Q: The target is a FeoA-like domain protein from Pleurocapsales, of a family associated with ferrous iron transport. Its sequence is: MLVQTNIKELSMGSVATVVGFDKVYGGYIGKLLAKGLTPGTTFTVLNLTLPGSEIAIMLPEKIVKLSKPEVDALCIEEIKEEEV

The starting binder is an antibody Fv: VH: DVQLQESGPSLVKPSQTLSLTCSVTGDSSSDTILSWIRKFPGNRLEYMGYVFDEELANYNPSLKSRISITRDTSKNQYYLDLNSVTTEDTATYYCANNLGQYWGQGTLVTVSA VL: DIVLTQSPATLSVTPGNSVSLSCRASQSVFRFLHWYQQKSHESPRLLIKYSDTQASGIPSRFSGSGSGTDFTLSINSVETEDFGMYFCQQITFLSFTFGGGTKLEIK

This is the structural model for those sequences.
Amino acid sequence: MLVQTNIKELSMGSVATVVGFDKVYGGYIGKLLAKGLTPGTTFTVLNLTLPGSEIAIMLPEKIVKLSKPEVDALCIEEIKEEEV
Amino acid sequence: DVQLQESGPSLVKPSQTLSLTCSVTGDSSSDTILSWIRKFPGNRLEYMGYVFDEELANYNPSLKSRISITRDTSKNQYYLDLNSVTTEDTATYYCANNLGQYWGQGTLVTVSA
Amino acid sequence: DIVLTQSPATLSVTPGNSVSLSCRASQSVFRFLHWYQQKSHESPRLLIKYSDTQASGIPSRFSGSGSGTDFTLSINSVETEDFGMYFCQQITFLSFTFGGGTKLEIK
């Protein structure tokens, strides 16, 4: 059973992977794909407190701002590493 | 291509604010950040922080109380302000774009009484 | 903060030989690690992005590998223009920390 995590529940600096999209927000899936947020894509959370409920994330080649509906459409899984 | 040039004073007195400008020419992507990095005597590099736009900037925690990085899109210029400097802030200061793809030539700033 | 430890601090090599430079992170940076070259009186030059991808215009003799905490920059058949400082940088956390550098010098 997969537990969906909302990106807003993460901390700044967290690393996560795109696992899918919420079809309730299906009109935003195309925008997310165009921004490079395909399943399997790994990103870092840069800022959770931008105006208008926007979130900034860092993809391998660019920084992307996500609107509130795009955030709600995005399903992610946080990546945590064991202490070394 | 993109060209970056740092400018500002080469000598600053302790306790003053160090203010530098990065002027950017050429075509640059709005999807990337403008960073400030400094190189200390002894060849150690320190990432100081970045600005993406007026809403998004981030700073090295060790500098967070003293640093501001801003931009003026009408002039295509980016600014570094570092408050309350000491001699330990003597370094060569660089601006860089596209996560390190483009660098300015660097400007040496000496903090001395 | 993530500490990046580069070793060795100085590496002496005869031109034509191959070398490997090490960068170790205090915690996983996944593949989010860049390598730079800096020669005397020059700005840093991006060599490798994201552990293993050559930056534009970089000669094929430069290659990178690794993920997690252990990363390697390899230079096949070192040329005289390759001598200088080499730095790793992690770009996963807000500080975007640099390593302390490895000096590559002629033997």

What is the site like?

A: It spans strands and loops, with nonpolar residues such as Val15, Leu46, Met58 and Ile63 alongside polar Thr44 and charged Lys65. The heavy chain meets Ile63 and Lys65, while the light chain covers Val15 and Leu46. Binder residues are marked heavy or light, unmarked residues are the target's, and numbering is sequential along each chain. All structures and binding effects here are predicted, and none is measured.

Q: What does light T92N do?

A: Light Thr92, in CDR-L3, only grazes Gly13 and Thr44. The variant outperforms the start in silico and becomes the running best. The asparagine hydrogen-bonds to the Gly13 backbone, probably because its amide reaches farther than threonine's hydroxyl.

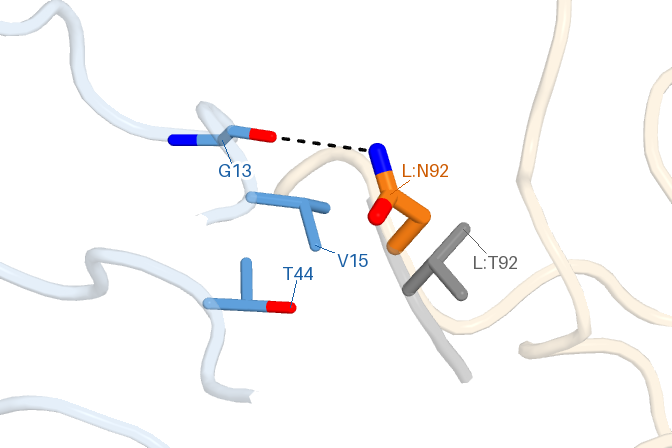
Light T92N near Gly13, Val15 and Thr44, with the old side chain gray, the new one orange and target residues blue. Each close-up shows one of several predicted models, with close polar atoms joined by dashes; the description keeps to bonds found in a majority of the models.

Q: What about adding light R31K and light L94E?

A: Light Arg31, in CDR-L1, has no lasting target contact, while light Leu94, in CDR-L3, rests against Met12 and Leu46. This variant is superior by the score, so both mutations stay. The lysine also lacks a steady partner, the glutamate just brushes Met12, and light Phe93 now lies against Met12. The loop may settle differently, but neither mutation can be credited alone.

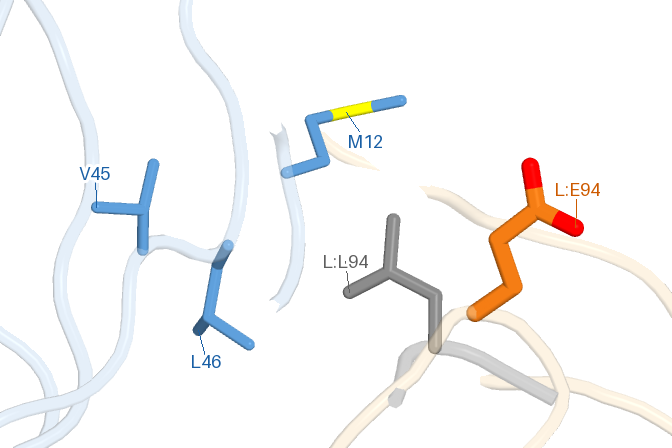
Light L94E with Met12, Val45 and Leu46.

Q: And heavy L56H with light F96M?

A: Heavy Leu56, in CDR-H2, leans on Asn47, and light Phe96, in CDR-L3, skims Leu46. The variant underperforms the running best by a wide margin in silico and is dropped. It has no reliable modelled pose, so contacts cannot explain the loss.

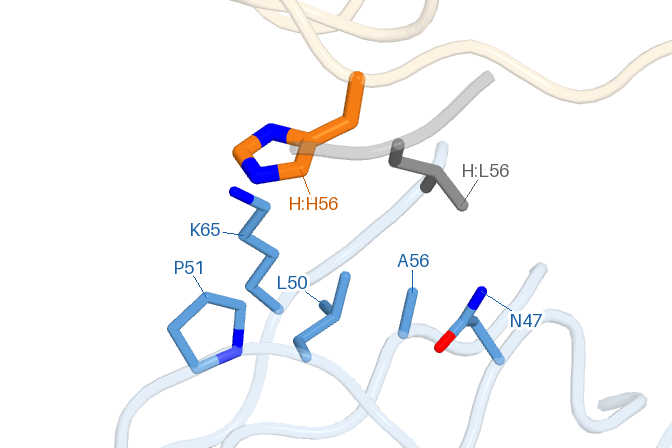
Heavy L56H overlaid on the earlier pose, near Asn47, Leu50 and Ala56.

Q: How do heavy D31T and heavy D53K fare?

A: Heavy Asp31, in CDR-H1, shares a backbone-to-backbone hydrogen bond with Ile63, and heavy Asp53, in CDR-H2, forms a salt bridge with Lys65. By the score, the pair is far inferior and is discarded. No trustworthy pose emerges. A lysine facing Lys65 would plausibly turn attraction into repulsion, though the threonine may contribute too.

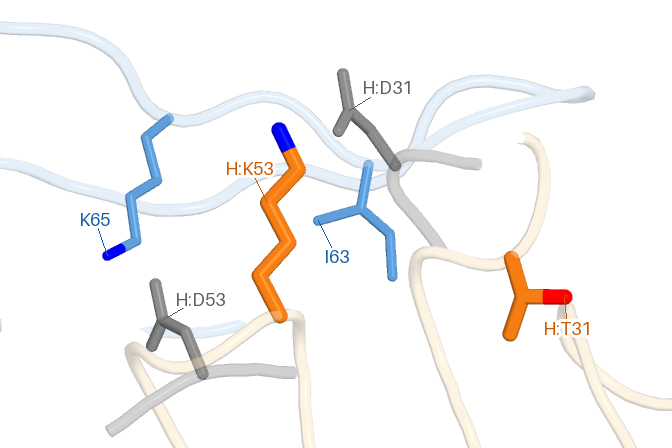
Heavy D31T and heavy D53K overlaid on the earlier pose, with Ile63 and Lys65.

Q: What happens with light F32H and light F93Y?

A: Light Phe32, in CDR-L1, contacts Val15, and light Phe93 contacts Met12. The variant outperforms the running best in silico and replaces it. The histidine keeps Val15 and hydrogen-bonds to Thr44, while the tyrosine covers Met12 and Gly13. Light Glu94 also gains contact with Leu46, and light Phe96 with Met58. Polar rings may suit this mixed surface, but their separate effects are unknown.

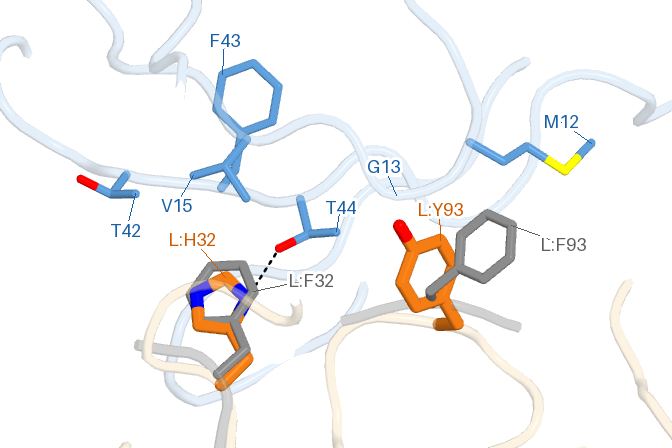
Light F32H and light F93Y with Met12, Gly13, Val15 and Thr44.

Q: What of heavy I33M, heavy L99F and light N92L together?

A: Heavy Ile33, in CDR-H1, sits against Ile63, and heavy Leu99, in CDR-H3, hardly reaches Met58. Light Asn92 now hydrogen-bonds to both the Gly13 backbone and Thr44. The combination is far inferior by the score and is not kept.

The methionine retains Ile63 and the phenylalanine meets Met58. The leucine touches Val15 and has a backbone hydrogen bond to Thr44, but the Gly13 bond is gone. Heavy Asp31 loses Lys62 and Ile63, and light Glu94 loses Leu46. Lost hydrogen bonds are a plausible cause, though this variant cannot single out a mutation.

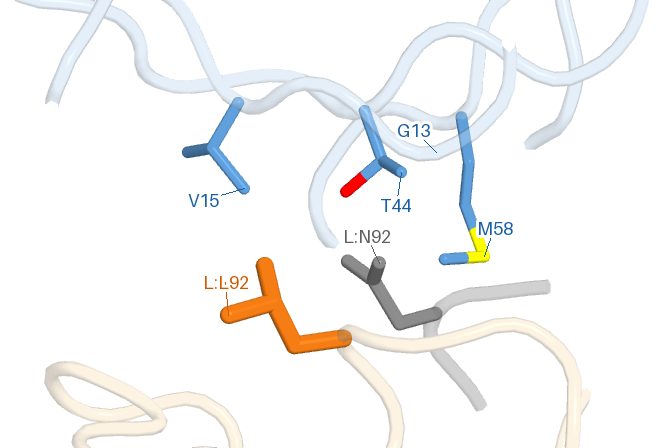
Light N92L with Gly13, Val15, Thr44 and Met58.

Q: And light N92L alone?

A: It replaces the same asparagine, bonded to Gly13 and Thr44. In silico it underperforms severely, so the asparagine stays. Leucine contacts Val15 but makes neither bond. Heavy Leu56 also loses Leu50, light Phe30 loses Val15, and light Tyr93 loses Gly13. Nonpolar contact apparently cannot substitute for the amide's bonding.

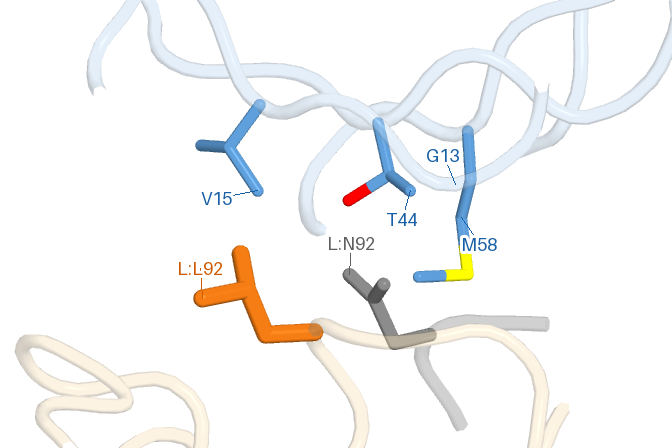
Light N92L beside Gly13, Val15, Thr44 and Met58.

Q: What does light H32S do?

A: Light His32 touches Val15 and hydrogen-bonds to Thr44. The variant is about level by the score, and the running best keeps histidine. Serine only grazes Thr44, and light Asn92 loses its Thr44 bond but fits against Gly13, while light Ile91 gains Met58. Either these gains compensate or the Thr44 bonds matter little.

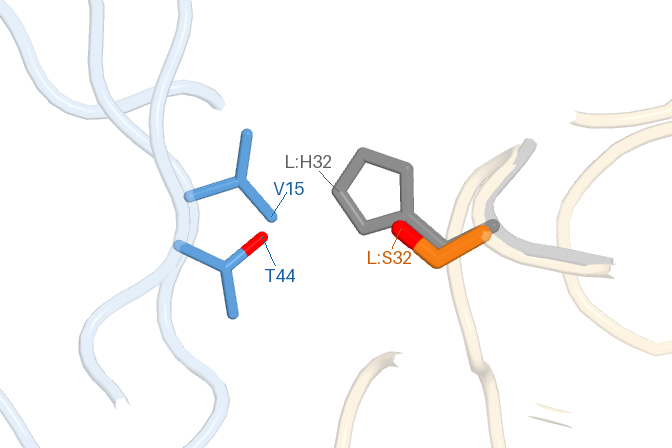
Light H32S with Val15 and Thr44.

Q: How about heavy E55R with heavy L56V?

A: Heavy Glu55, in CDR-H2, forms a salt bridge with Lys65, though it lies near the like-charged Glu54. Heavy Leu56 contacts Asn47, Leu50 and Ala56. The variant is inferior by the score and is set aside. Arginine merely brushes Leu50 and Pro51, and valine meets Leu50 and Lys65. Losing the salt bridge may outweigh relieving the repulsion, although the shorter valine could also matter.

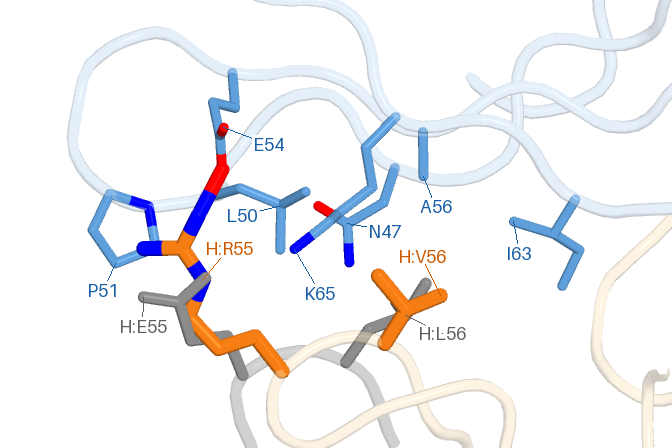
Heavy E55R and heavy L56V with Asn47, Leu50, Glu54 and Lys65.

Q: And heavy D31W?

A: Heavy Asp31 lies against Lys62 and bonds through its backbone to Ile63. This mutation underperforms greatly in silico and is dropped. Without a dependable pose the reason is uncertain, but tryptophan's bulk, or the loss of a negative charge near Lys62, could upset the backbone pairing.

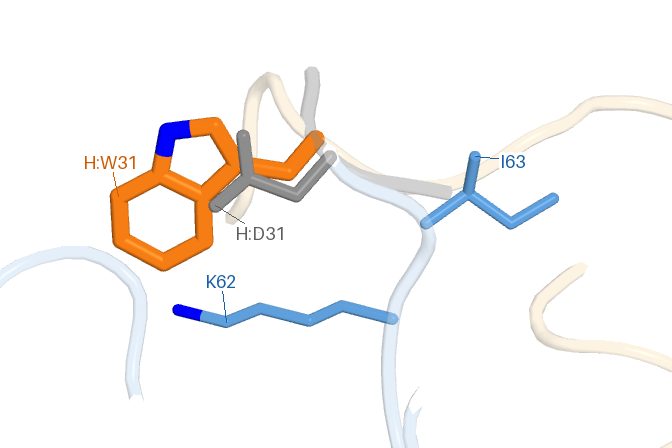
Heavy D31W overlaid on the earlier pose, with Lys62 and Ile63.

Q: What comes of heavy L99F, heavy G100K and light S95P?

A: Heavy Leu99 makes only glancing contact with Met58, and neither heavy Gly100 beside it nor light Ser95 in CDR-L3 engages the target steadily. Superior by the score, this variant becomes the running best. The phenylalanine spreads across Met58, Pro60, Glu61, Lys62 and Ile63, while the lysine and proline find no stable partner. The broad ring is the likeliest reason, but the others could shape their loops, and no variant isolates heavy L99F. Its earlier combination included light N92L, which may have masked a benefit.

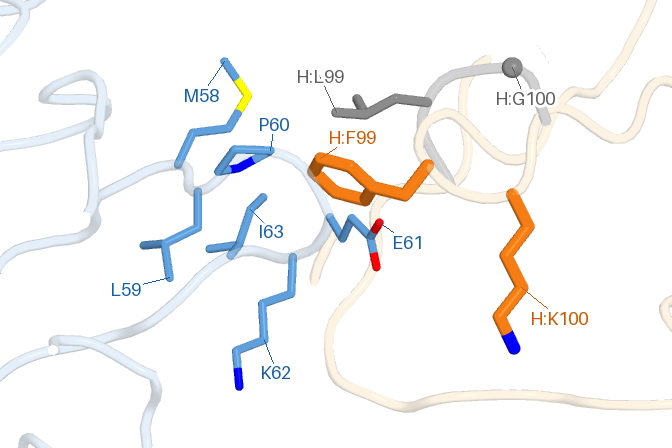
Heavy L99F and heavy G100K with the target stretch from Met58 to Ile63.

Q: What does light N92L do in this background?

A: Light Asn92 still bonds to Gly13 and Thr44. The variant underperforms in silico and is not kept. Leucine rests on Thr44 without either bond, light Phe30 gains Lys80, and light Glu94 loses Leu46. Every variant with this leucine lacks the Gly13 bond, suggesting that the bond matters.

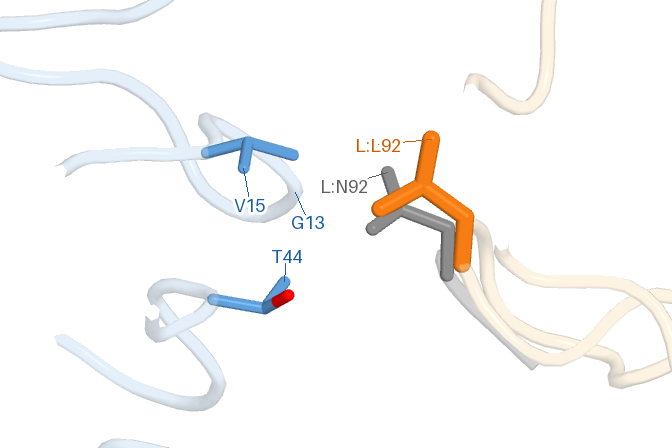
Light N92L with Gly13, Val15 and Thr44.

Q: And heavy D53E, heavy L56G and light S28Y?

A: Heavy Asp53 pairs with Lys65, heavy Leu56 touches Asn47 and Leu50, and light Ser28, in CDR-L1, meets Glu81. The result is inferior by the score, leaving the running best unchanged. Glutamate preserves the salt bridge and tyrosine keeps Glu81, but glycine scarcely reaches Leu48 and Leu50, and light Asn92 loses its Thr44 bond. Removing leucine's packing is a plausible cause, though not an isolated one.

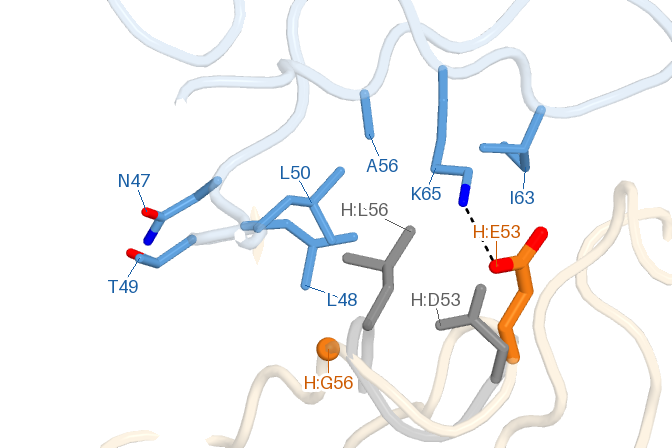
Heavy D53E and heavy L56G with Asn47, Leu48, Leu50 and Lys65.

Q: How does light F30L fare?

A: Light Phe30, in CDR-L1, spans Val15, Ile79 and Glu81. The variant underperforms in silico, so phenylalanine remains. Leucine keeps Val15 and Glu81 but misses Ile79, and light Asn92 loses its Thr44 bond. The smaller side chain seems unable to cover the whole patch.

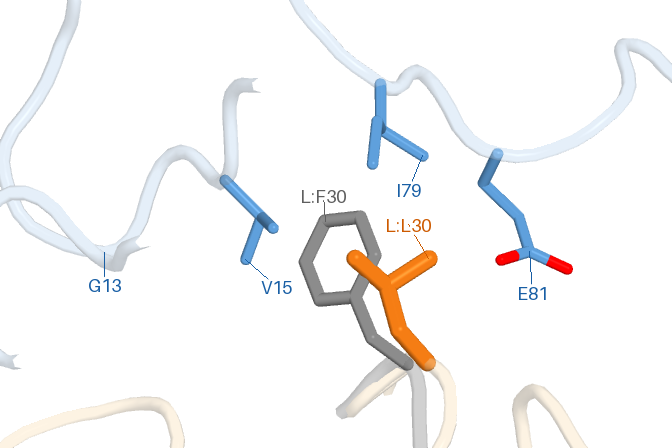
Light F30L with Val15, Ile79 and Glu81.

Q: What about heavy E55R and heavy L56V on this running best?

A: Heavy Glu55 touches Pro51 and pairs with Lys65 near Glu54, while heavy Leu56 contacts Asn47 and Leu50. Here the pair is far inferior by the score and is dropped. Arginine keeps Pro51 without the salt bridge, and valine meets Leu50 and Ala56. Light Tyr93 gains a hydrogen bond to Glu81, but heavy Phe99 loses Ile63, light Asn92 its Thr44 bond, and light Glu94 its Leu46 contact. Both variants with this pair give up the Lys65 bridge and the Asn47 contact, which probably contributes.

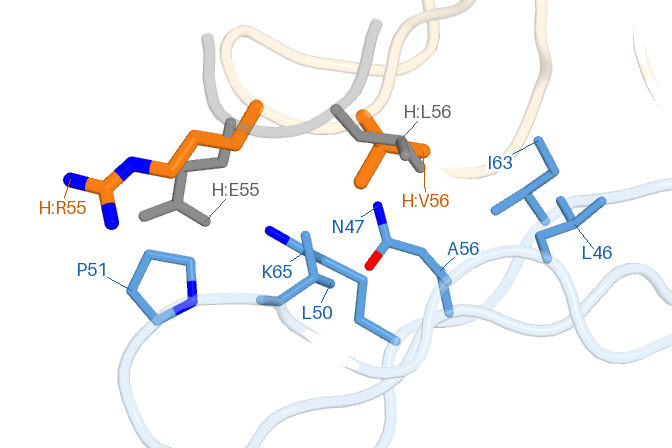
Heavy E55R and heavy L56V with Asn47, Leu50, Pro51 and Lys65.

Q: Which design is best overall?

A: It carries heavy L99F and G100K with light R31K, F32H, T92N, F93Y, L94E and S95P. It far outperforms the start in silico, and its interface is predicted with confidence. Its sequence is: VH: DVQLQESGPSLVKPSQTLSLTCSVTGDSSSDTILSWIRKFPGNRLEYMGYVFDEELANYNPSLKSRISITRDTSKNQYYLDLNSVTTEDTATYYCANNFKQYWGQGTLVTVSA VL: DIVLTQSPATLSVTPGNSVSLSCRASQSVFKHLHWYQQKSHESPRLLIKYSDTQASGIPSRFSGSGSGTDFTLSINSVETEDFGMYFCQQINYEPFTFGGGTKLEIK

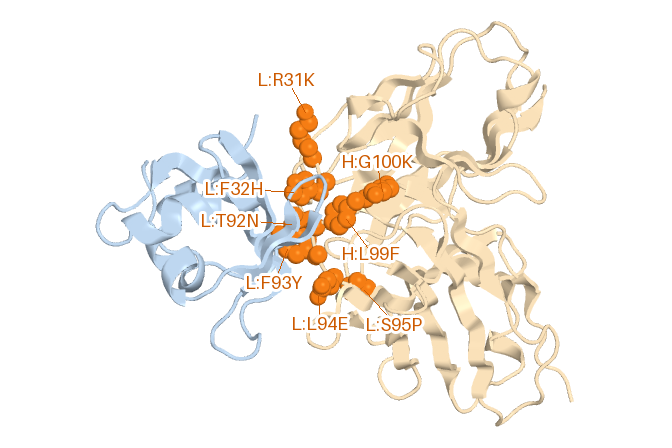
The whole complex, with the target pale blue, the binder pale orange and side chains that differ from the start as orange spheres.

Q: What does this target want from a binder?

A: On the light chain, the predictions favor an amide at 92 that reaches the Gly13 backbone and an aromatic ring at 30 spanning Val15 and Ile79. Single mutations support both. Light position 32 accepts histidine or serine.

On the heavy chain, they favor aspartate at 31 with its backbone paired to Ile63, acidic side chains at 53 and 55 facing Lys65, leucine at 56 against Asn47 and Leu50, and phenylalanine at 99 across Met58 to Ile63. Most of this rests on combined mutations and is less certain.

The predictions disfavor leucine at light 92 or 30 and tryptophan at heavy 31. More tentatively, they argue against positive charges facing Lys65 and against replacing heavy Leu56 with a smaller or more polar residue.